Q: The target is PTS sugar transporter subunit IIA from Lactobacillus.

Target sequence: MKIEEEYLRVKISKFSELKDCVINLTRKLEPSLSREEILADIKKRDEMGDGLVSTSILIIHVIDQKIKQDTIFYITLENKISYFSVSEKNDYQLAKVILLVINPKHNLTSANHLMNFIKNK

Starting minibinder: QKEKRDFTKEEKNEFRQALREFLSRNKGRLRRFRERLRRGLASPEEERRFIREMAREFVEFVHRDYEFFQKLLSDEELRTLFYLAIILFFAAQ

The predicted pose of the binder on its target:
Amino acid sequence: MKIEEEYLRVKISKFSELKDCVINLTRKLEPSLSREEILADIKKRDEMGDGLVSTSILIIHVIDQKIKQDTIFYITLENKISYFSVSEKNDYQLAKVILLVINPKHNLTSANHLMNFIKNK
Amino acid sequence: QKEKRDFTKEEKNEFRQALREFLSRNKGRLRRFRERLRRGLASPEEERRFIREMAREFVEFVHRDYEFFQKLLSDEELRTLFYLAIILFFAAQ
């Protein structure tokens, strides 16, 4: 299965706006998913611990069998936003978000832009 | 901070090869843990701990066998790339 990779630059000021952005991106990609289903998918994954992978990069997972086209969104935030990590008990300023929208039944091959995004953008 | 540039195709391929070699060496551990996850026998905390430990071991593997990447990627960057690769790998299974 070929995963799609998309770069985005967004202007948001707080985490609640990020969730709206995530829902909108996911629904455009997979219209059969409702807002409630997307939020439930995110909550289920967040209950396993936060997706904070560095001091400024957060991964958000939408994992659902309804997803037809596996996609990674590499999101650069024009303005850093505050994020409180419960697991780390600290506040972080997020600069980048990686949104994974994937079907758990698909085999994934590679994410060609991941290294560049982590290192540079 | 040494080099802020796009990686070449060859450098990306080397990372994928290092990852495949590491995963191959740990195939049994990964399979057993994946089975525990599928059966609901592993908690979220156990999953996080397993991935964190594997990421640390991956960094040590890179330092030993892929020294070139040690100069290009910090330990934090290596762990981050490993976490993402493993999350994509486990999520797809």

The structures and outcomes here are a model's predictions, plausible but untested by experiment.

What do the binder edits F7D, K12N and A92Q do?

A: This variant is inferior by the score, so the starting design remains the baseline. A loop aromatic becomes acidic, helix 1 loses a positive charge and helix 4 gains an amide. Neither design is placed reliably on the target, so contacts cannot explain the difference.

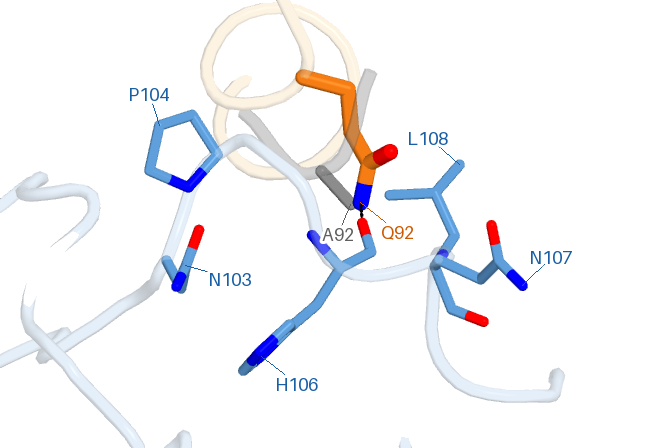
A92Q is shown with the old side chain gray, the new one orange and target residues, including His106 and Leu108, blue. Dashes in these pictures mark polar contacts in a single prediction; the text goes by what most predictions agree on, which may be fewer bonds.

Q: What about D6S, R48Q and L81F?

A: They are predicted to be deleterious and are dropped. Charges disappear from the opening loop and helix 2, and helix 4 gains a ring, but the binding position stays uncertain.

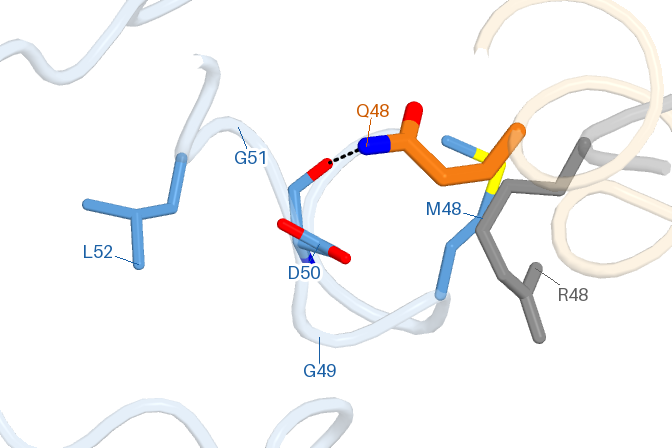
R48Q is shown with target residues Met48 through Leu52.

Q: How do K4D and D6P fare?

A: They are expected to hurt, so the baseline stands. They reverse a charge and restrict the backbone in the opening loop, again with no dependable interface to interpret.

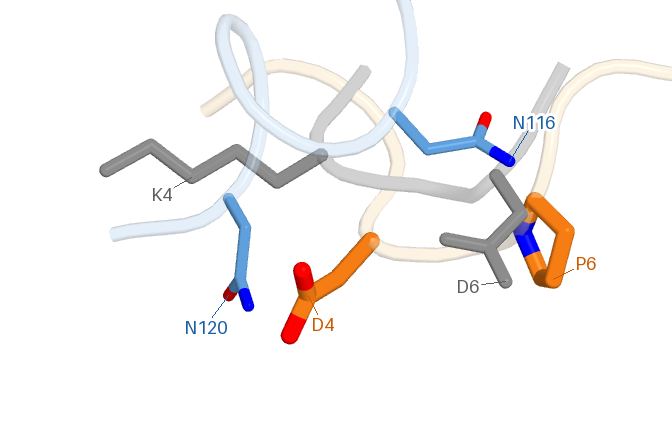
D6P and K4D appear with target Asn116 and Asn120.

Q: And E11A, E76D and E77S?

A: The set is a predicted loss and is discarded. Acidic side chains in helices 1 and 4 are removed or shortened, and how the binder docks remains unresolved.

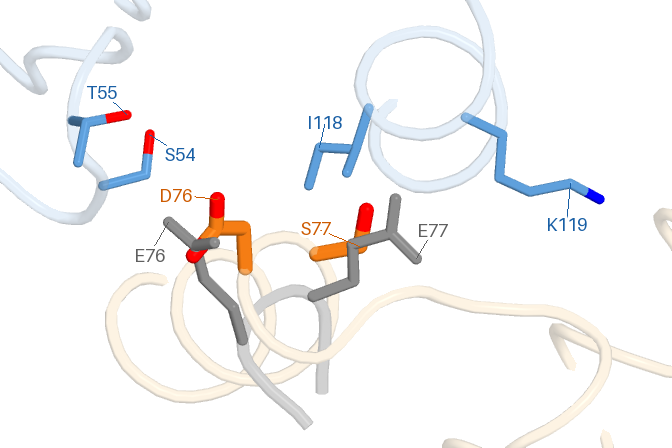
E77S and E76D appear with target Ser54, Thr55, Ile118 and Lys119.

Q: What happens with L88I, A91K and A92R?

A: This variant is predicted to bind far more tightly and becomes the baseline. The binder now docks convincingly. On helix 4, Ile88 rests against the target's hydrophobic strand residues Ile59 and Leu100. Arg92 lies against target Ile102 and Leu108 and hydrogen-bonds to the His106 backbone, a setting that suits its long stalk and polar tip. Lys91 sits near the target's similarly charged Arg45. No single edit can be credited.

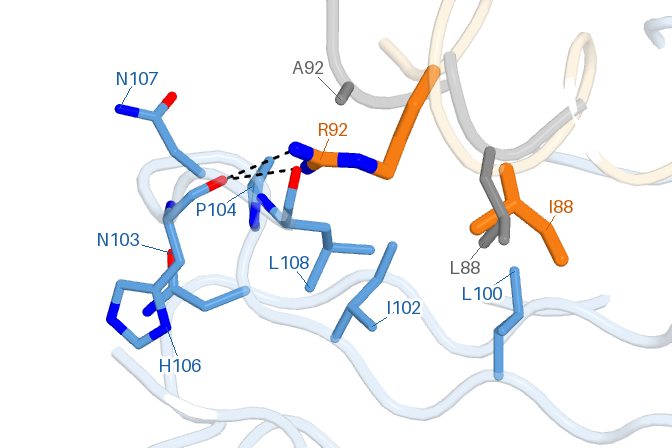
A92R and L88I appear with target Leu100, Ile102, His106 and Leu108, the old binder overlaid on the new pose.

Q: What about D6L, P44V and L81W?

A: They bring a large predicted loss and are rejected. In the baseline, the binder's Asp6 touches target Asn116, Pro44 meets target Met48, and Leu81 nestles against target Leu114, Met115 and Ile118. The variant has no reliable placement. Tryptophan may be too bulky for that patch, though the other edits could contribute.

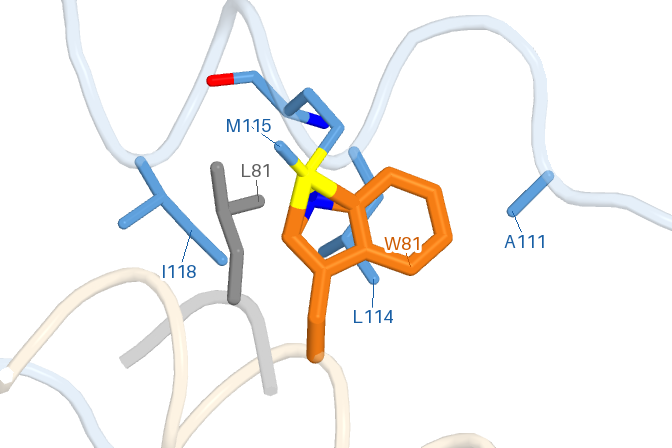
L81W is shown with target Ala111, Leu114, Met115 and Ile118.

Q: How do L81N and F89L fare?

A: The variant is predicted to bind far more weakly and is dropped. Docking again becomes uncertain. On helix 4, Phe89 had covered the target stretch from Leu108 to Ala111. Polar asparagine plausibly suits Leu81's hydrophobic surroundings poorly, but this pair does not isolate it.

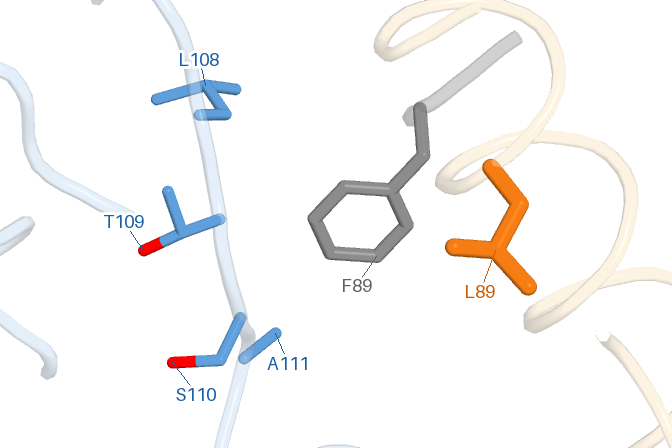
F89L appears with target Leu108 through Ala111, the variant overlaid on the earlier pose.

Q: What do K12Q and E77D do?

A: They are predicted to be beneficial, and both join the baseline. In helix 1, Gln12 keeps lysine's contact with target Met115 but loses its hydrogen bond to the Asn112 backbone. In helix 4, the shorter Asp77 still touches target Ile118, while the salt bridge moves from target Lys119 to Lys121. That pairing may fit better, although binder Leu72 also loses its backbone hydrogen bond to Lys119.

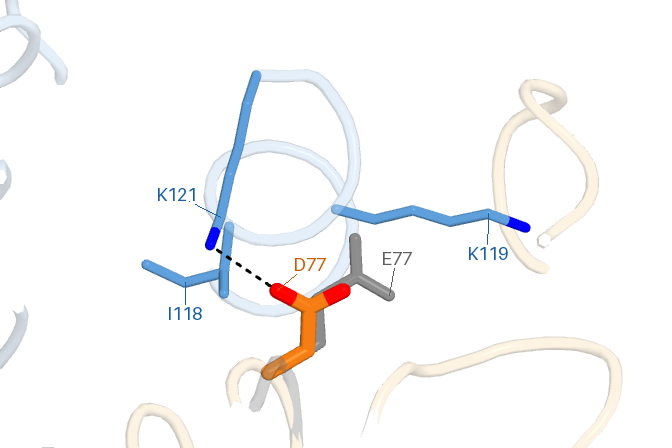
E77D is shown with target Ile118, Lys119 and Lys121.

Q: And F7L alone?

A: It is a predicted gain and is kept. This loop residue retains its contacts with target Met115 and Lys119 and its backbone hydrogen bond to Asn116, while no longer packing against Asn116. Binder Leu72 regains its bond to Lys119, which binder Leu73 now touches too. Binder Leu84 and Arg92 lose contact with target Ile59 and Leu108, respectively. The smaller hydrophobic side chain perhaps lets the binder settle around Lys119.

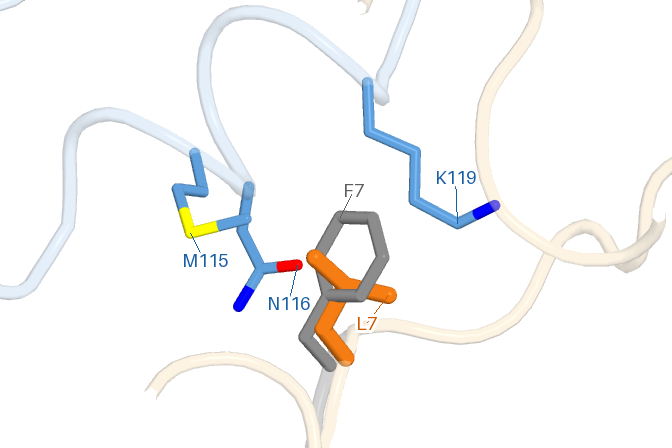
F7L is shown with target Met115, Asn116 and Lys119.

Q: What about K4D, E76A and K91E?

A: Together they are expected to hurt, and none is kept. Glu91 replaces a like-charge encounter with a salt bridge to target Arg45, also touching His61 and Ile63. Binder positions 4 and 76 are peripheral. However, binder Pro44, Asp77 and Leu81 lose contact with target Met48, Ile118 and Leu114, respectively, which may outweigh the new attraction.

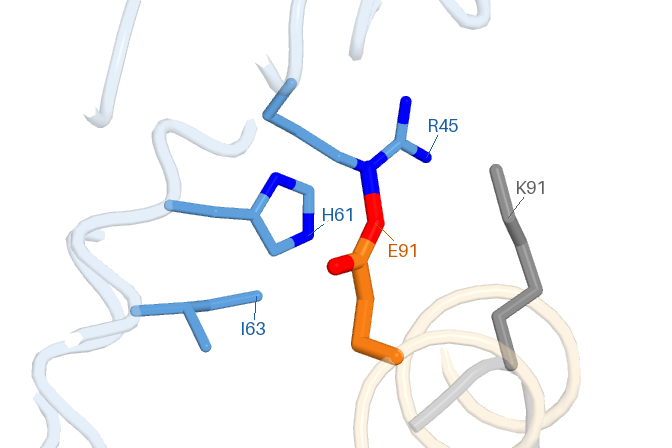
K91E appears with target Arg45, His61 and Ile63, the old binder overlaid on the new pose.

Q: How do E3A and R92E fare?

A: This variant is inferior by the score, leaving the baseline unchanged. Loop position 3 bonds to target Lys119 through its backbone either way. Glu92 pairs with target Arg45, giving up arginine's contact with Ile102 and its hydrogen bond, in this baseline, to the Asn103 backbone. Binder Pro44, Asp77 and Leu81 lose the same contacts as in the previous variant, suggesting that reaching for Arg45 disturbs packing elsewhere.

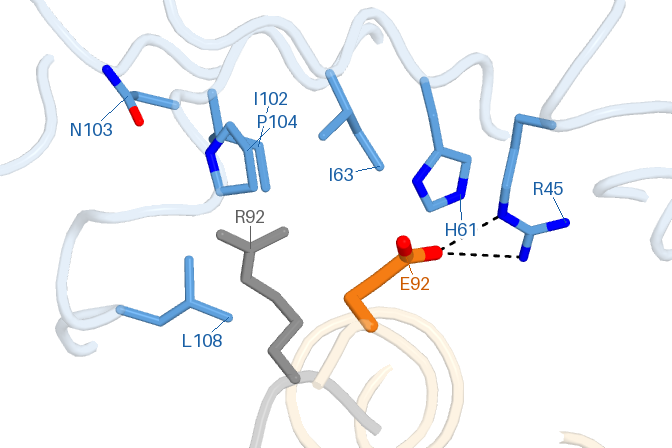
R92E is shown with target residues including Arg45, Ile102 and Asn103.

Q: What happens with E47L and F89D?

A: The pair is expected to help and enters the baseline. Position 47 in helix 2 only grazes target Met48 either way, and Asp89 gives up phenylalanine's contacts with target Leu108, Thr109 and Ser110. Binder Pro44, Arg48 and Leu84 gain contacts with target Gly49, Glu88 and Ile59, respectively, while binder Asp77 and Leu81 lose some, including the Lys121 salt bridge. A shift in seating may be responsible; the edited residues' own contacts do not explain it.

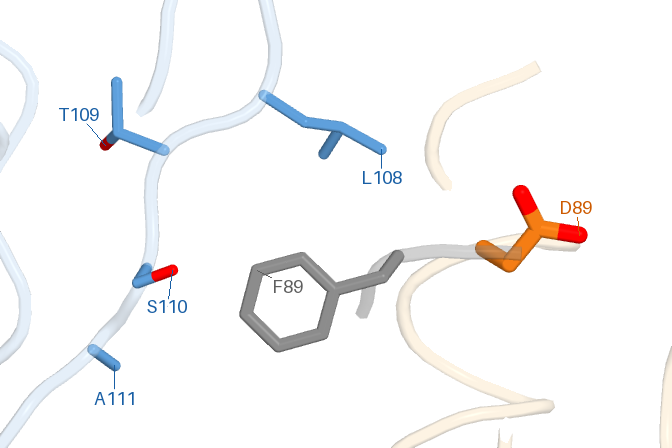
F89D is shown with target Leu108 through Ala111.

Q: And E3K, R48H and R56Q?

A: They are predicted to be neutral and are not adopted. On helix 2, Arg48 forms salt bridges with target Asp50 and Glu88 and hydrogen bonds with Ser87 and the Leu52 backbone. Histidine instead hydrogen-bonds to Glu88 and the Asp50 backbone. Binder Lys3 keeps the backbone bond to target Lys119, and position 56 makes no lasting contact.

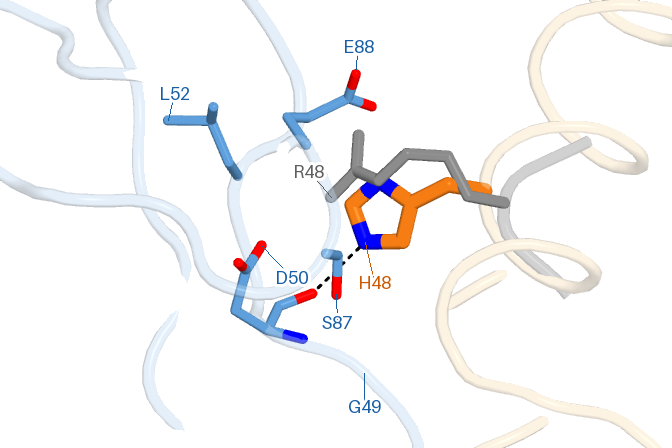
R48H is shown with target Gly49, Asp50, Leu52, Ser87 and Glu88.

Q: What does R48H do by itself?

A: It is about level by the score, so arginine stays. Histidine hydrogen-bonds to target Asp50, Ser87 and Glu88, which may compensate for the missing salt bridges with these polar loops.

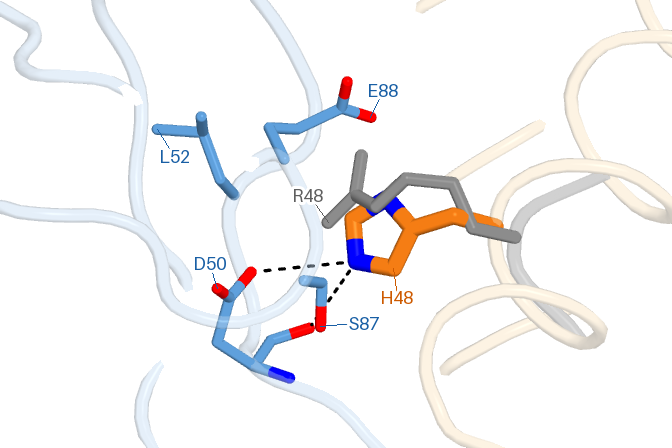
R48H is shown with target Asp50, Leu52, Ser87 and Glu88.

Q: What about Y83K and A85L?

A: They are predicted to be strongly deleterious and are rejected. On helix 4, Lys83 touches target Val53 as tyrosine did, and Leu85 newly reaches target Leu114. Meanwhile, helix 2 loses Pro44's contact with target Gly49 and Arg48's bonds to target Asp50 and Leu52. Added bulk may tilt the binder, or the missing aromatic ring may matter.

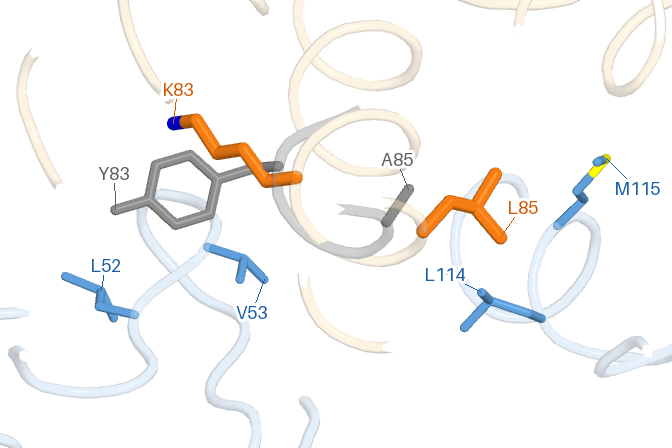
Y83K and A85L appear with target Leu52, Val53, Leu114 and Met115.

Q: How do E14M and E45P fare?

A: Predicted binding is essentially unchanged, and the baseline stays. Position 14 in helix 1 remains off the interface, and position 45 in helix 2 loses only a glancing touch with target Ser87. Binder Asp77 regains its salt bridge to target Lys121 without evident benefit.

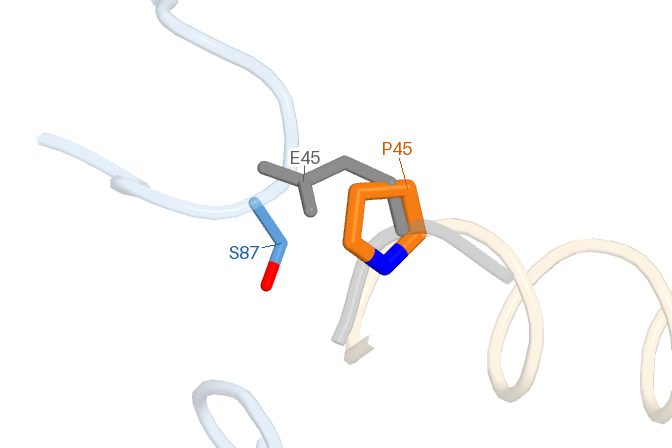
E45P is shown with target Ser87.

Q: And L37S?

A: It causes a large predicted loss and is discarded. Leu37 in helix 1 merely brushes target Met48, and serine makes no stable contact. Yet binder Pro44 and Arg48 lose packing against target Gly49 and Glu88. Leucine may support the binder's own fold and so hold helix 2 in place.

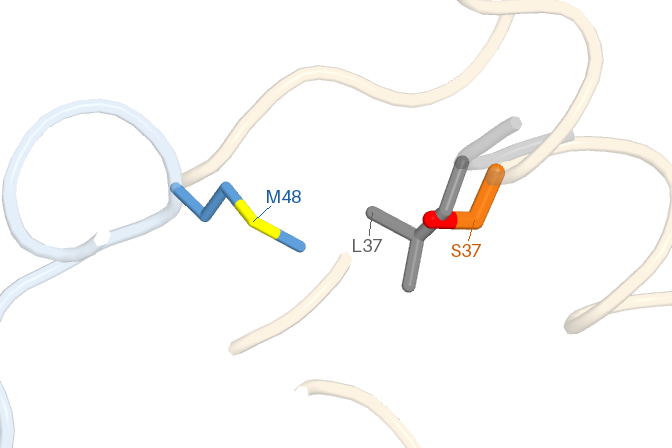
L37S is shown with target Met48.

Q: What do R48L and L73F do?

A: The variant is predicted to bind more weakly and is not kept. Leu48 still touches target Glu88 but cannot make arginine's salt bridges or side-chain hydrogen bonds, a likely cost. Loop residue Phe73 keeps leucine's contact with target Lys119, but neighboring Leu72 loses its backbone bond there, so either edit could be responsible.

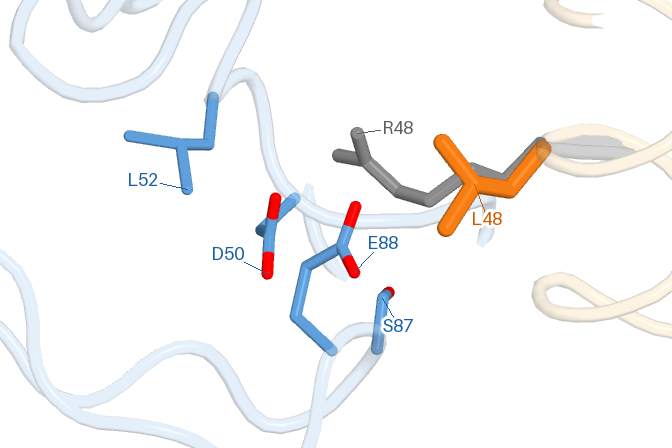
R48L is shown with target Asp50, Leu52, Ser87 and Glu88.

Q: Which design is best overall?

A: The baseline carrying F7L, K12Q, E47L, E77D, L88I, F89D, A91K and A92R. It is far superior to the start by the score and has a confidently predicted interface.

Its sequence: QKEKRDLTKEEQNEFRQALREFLSRNKGRLRRFRERLRRGLASPEELRRFIREMAREFVEFVHRDYEFFQKLLSDEDLRTLFYLAIIIDFKRQ

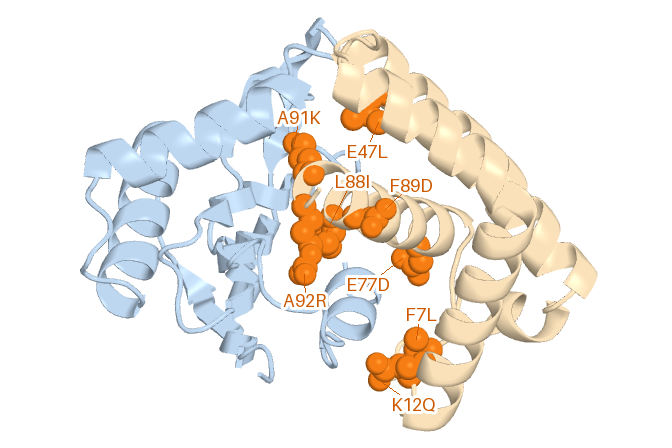
The whole complex shows the target pale blue, the binder pale orange and side chains changed from the start as orange spheres.

Q: What does this target want from a binder?

A: The predictions favor a largely hydrophobic face on helix 4. Leu81 meets target Met115 and Ile118, Ile88 meets target Ile59 and Leu100, and Thr80, Tyr83 and Leu84 gather around target Val53. Long, basic side chains suit binder positions 91 and 92, where they hydrogen-bond to the target backbone at Arg45, Gly49 and His106.

Elsewhere, they favor arginine or histidine at binder position 48 to bond with target Asp50, Ser87 and Glu88, leucine over phenylalanine at 7, and leucine retained at 37. Gln12 with Asp77, and Leu47 with Asp89, are supported only as pairs.

They disfavor serine at 37 and, on evidence from combined edits, aromatics or asparagine at 81, glutamate at 91 or 92, leucine at 48, and Lys83 with Leu85. A new salt bridge or hydrophobic contact is worth judging against what the rest of the interface gives up.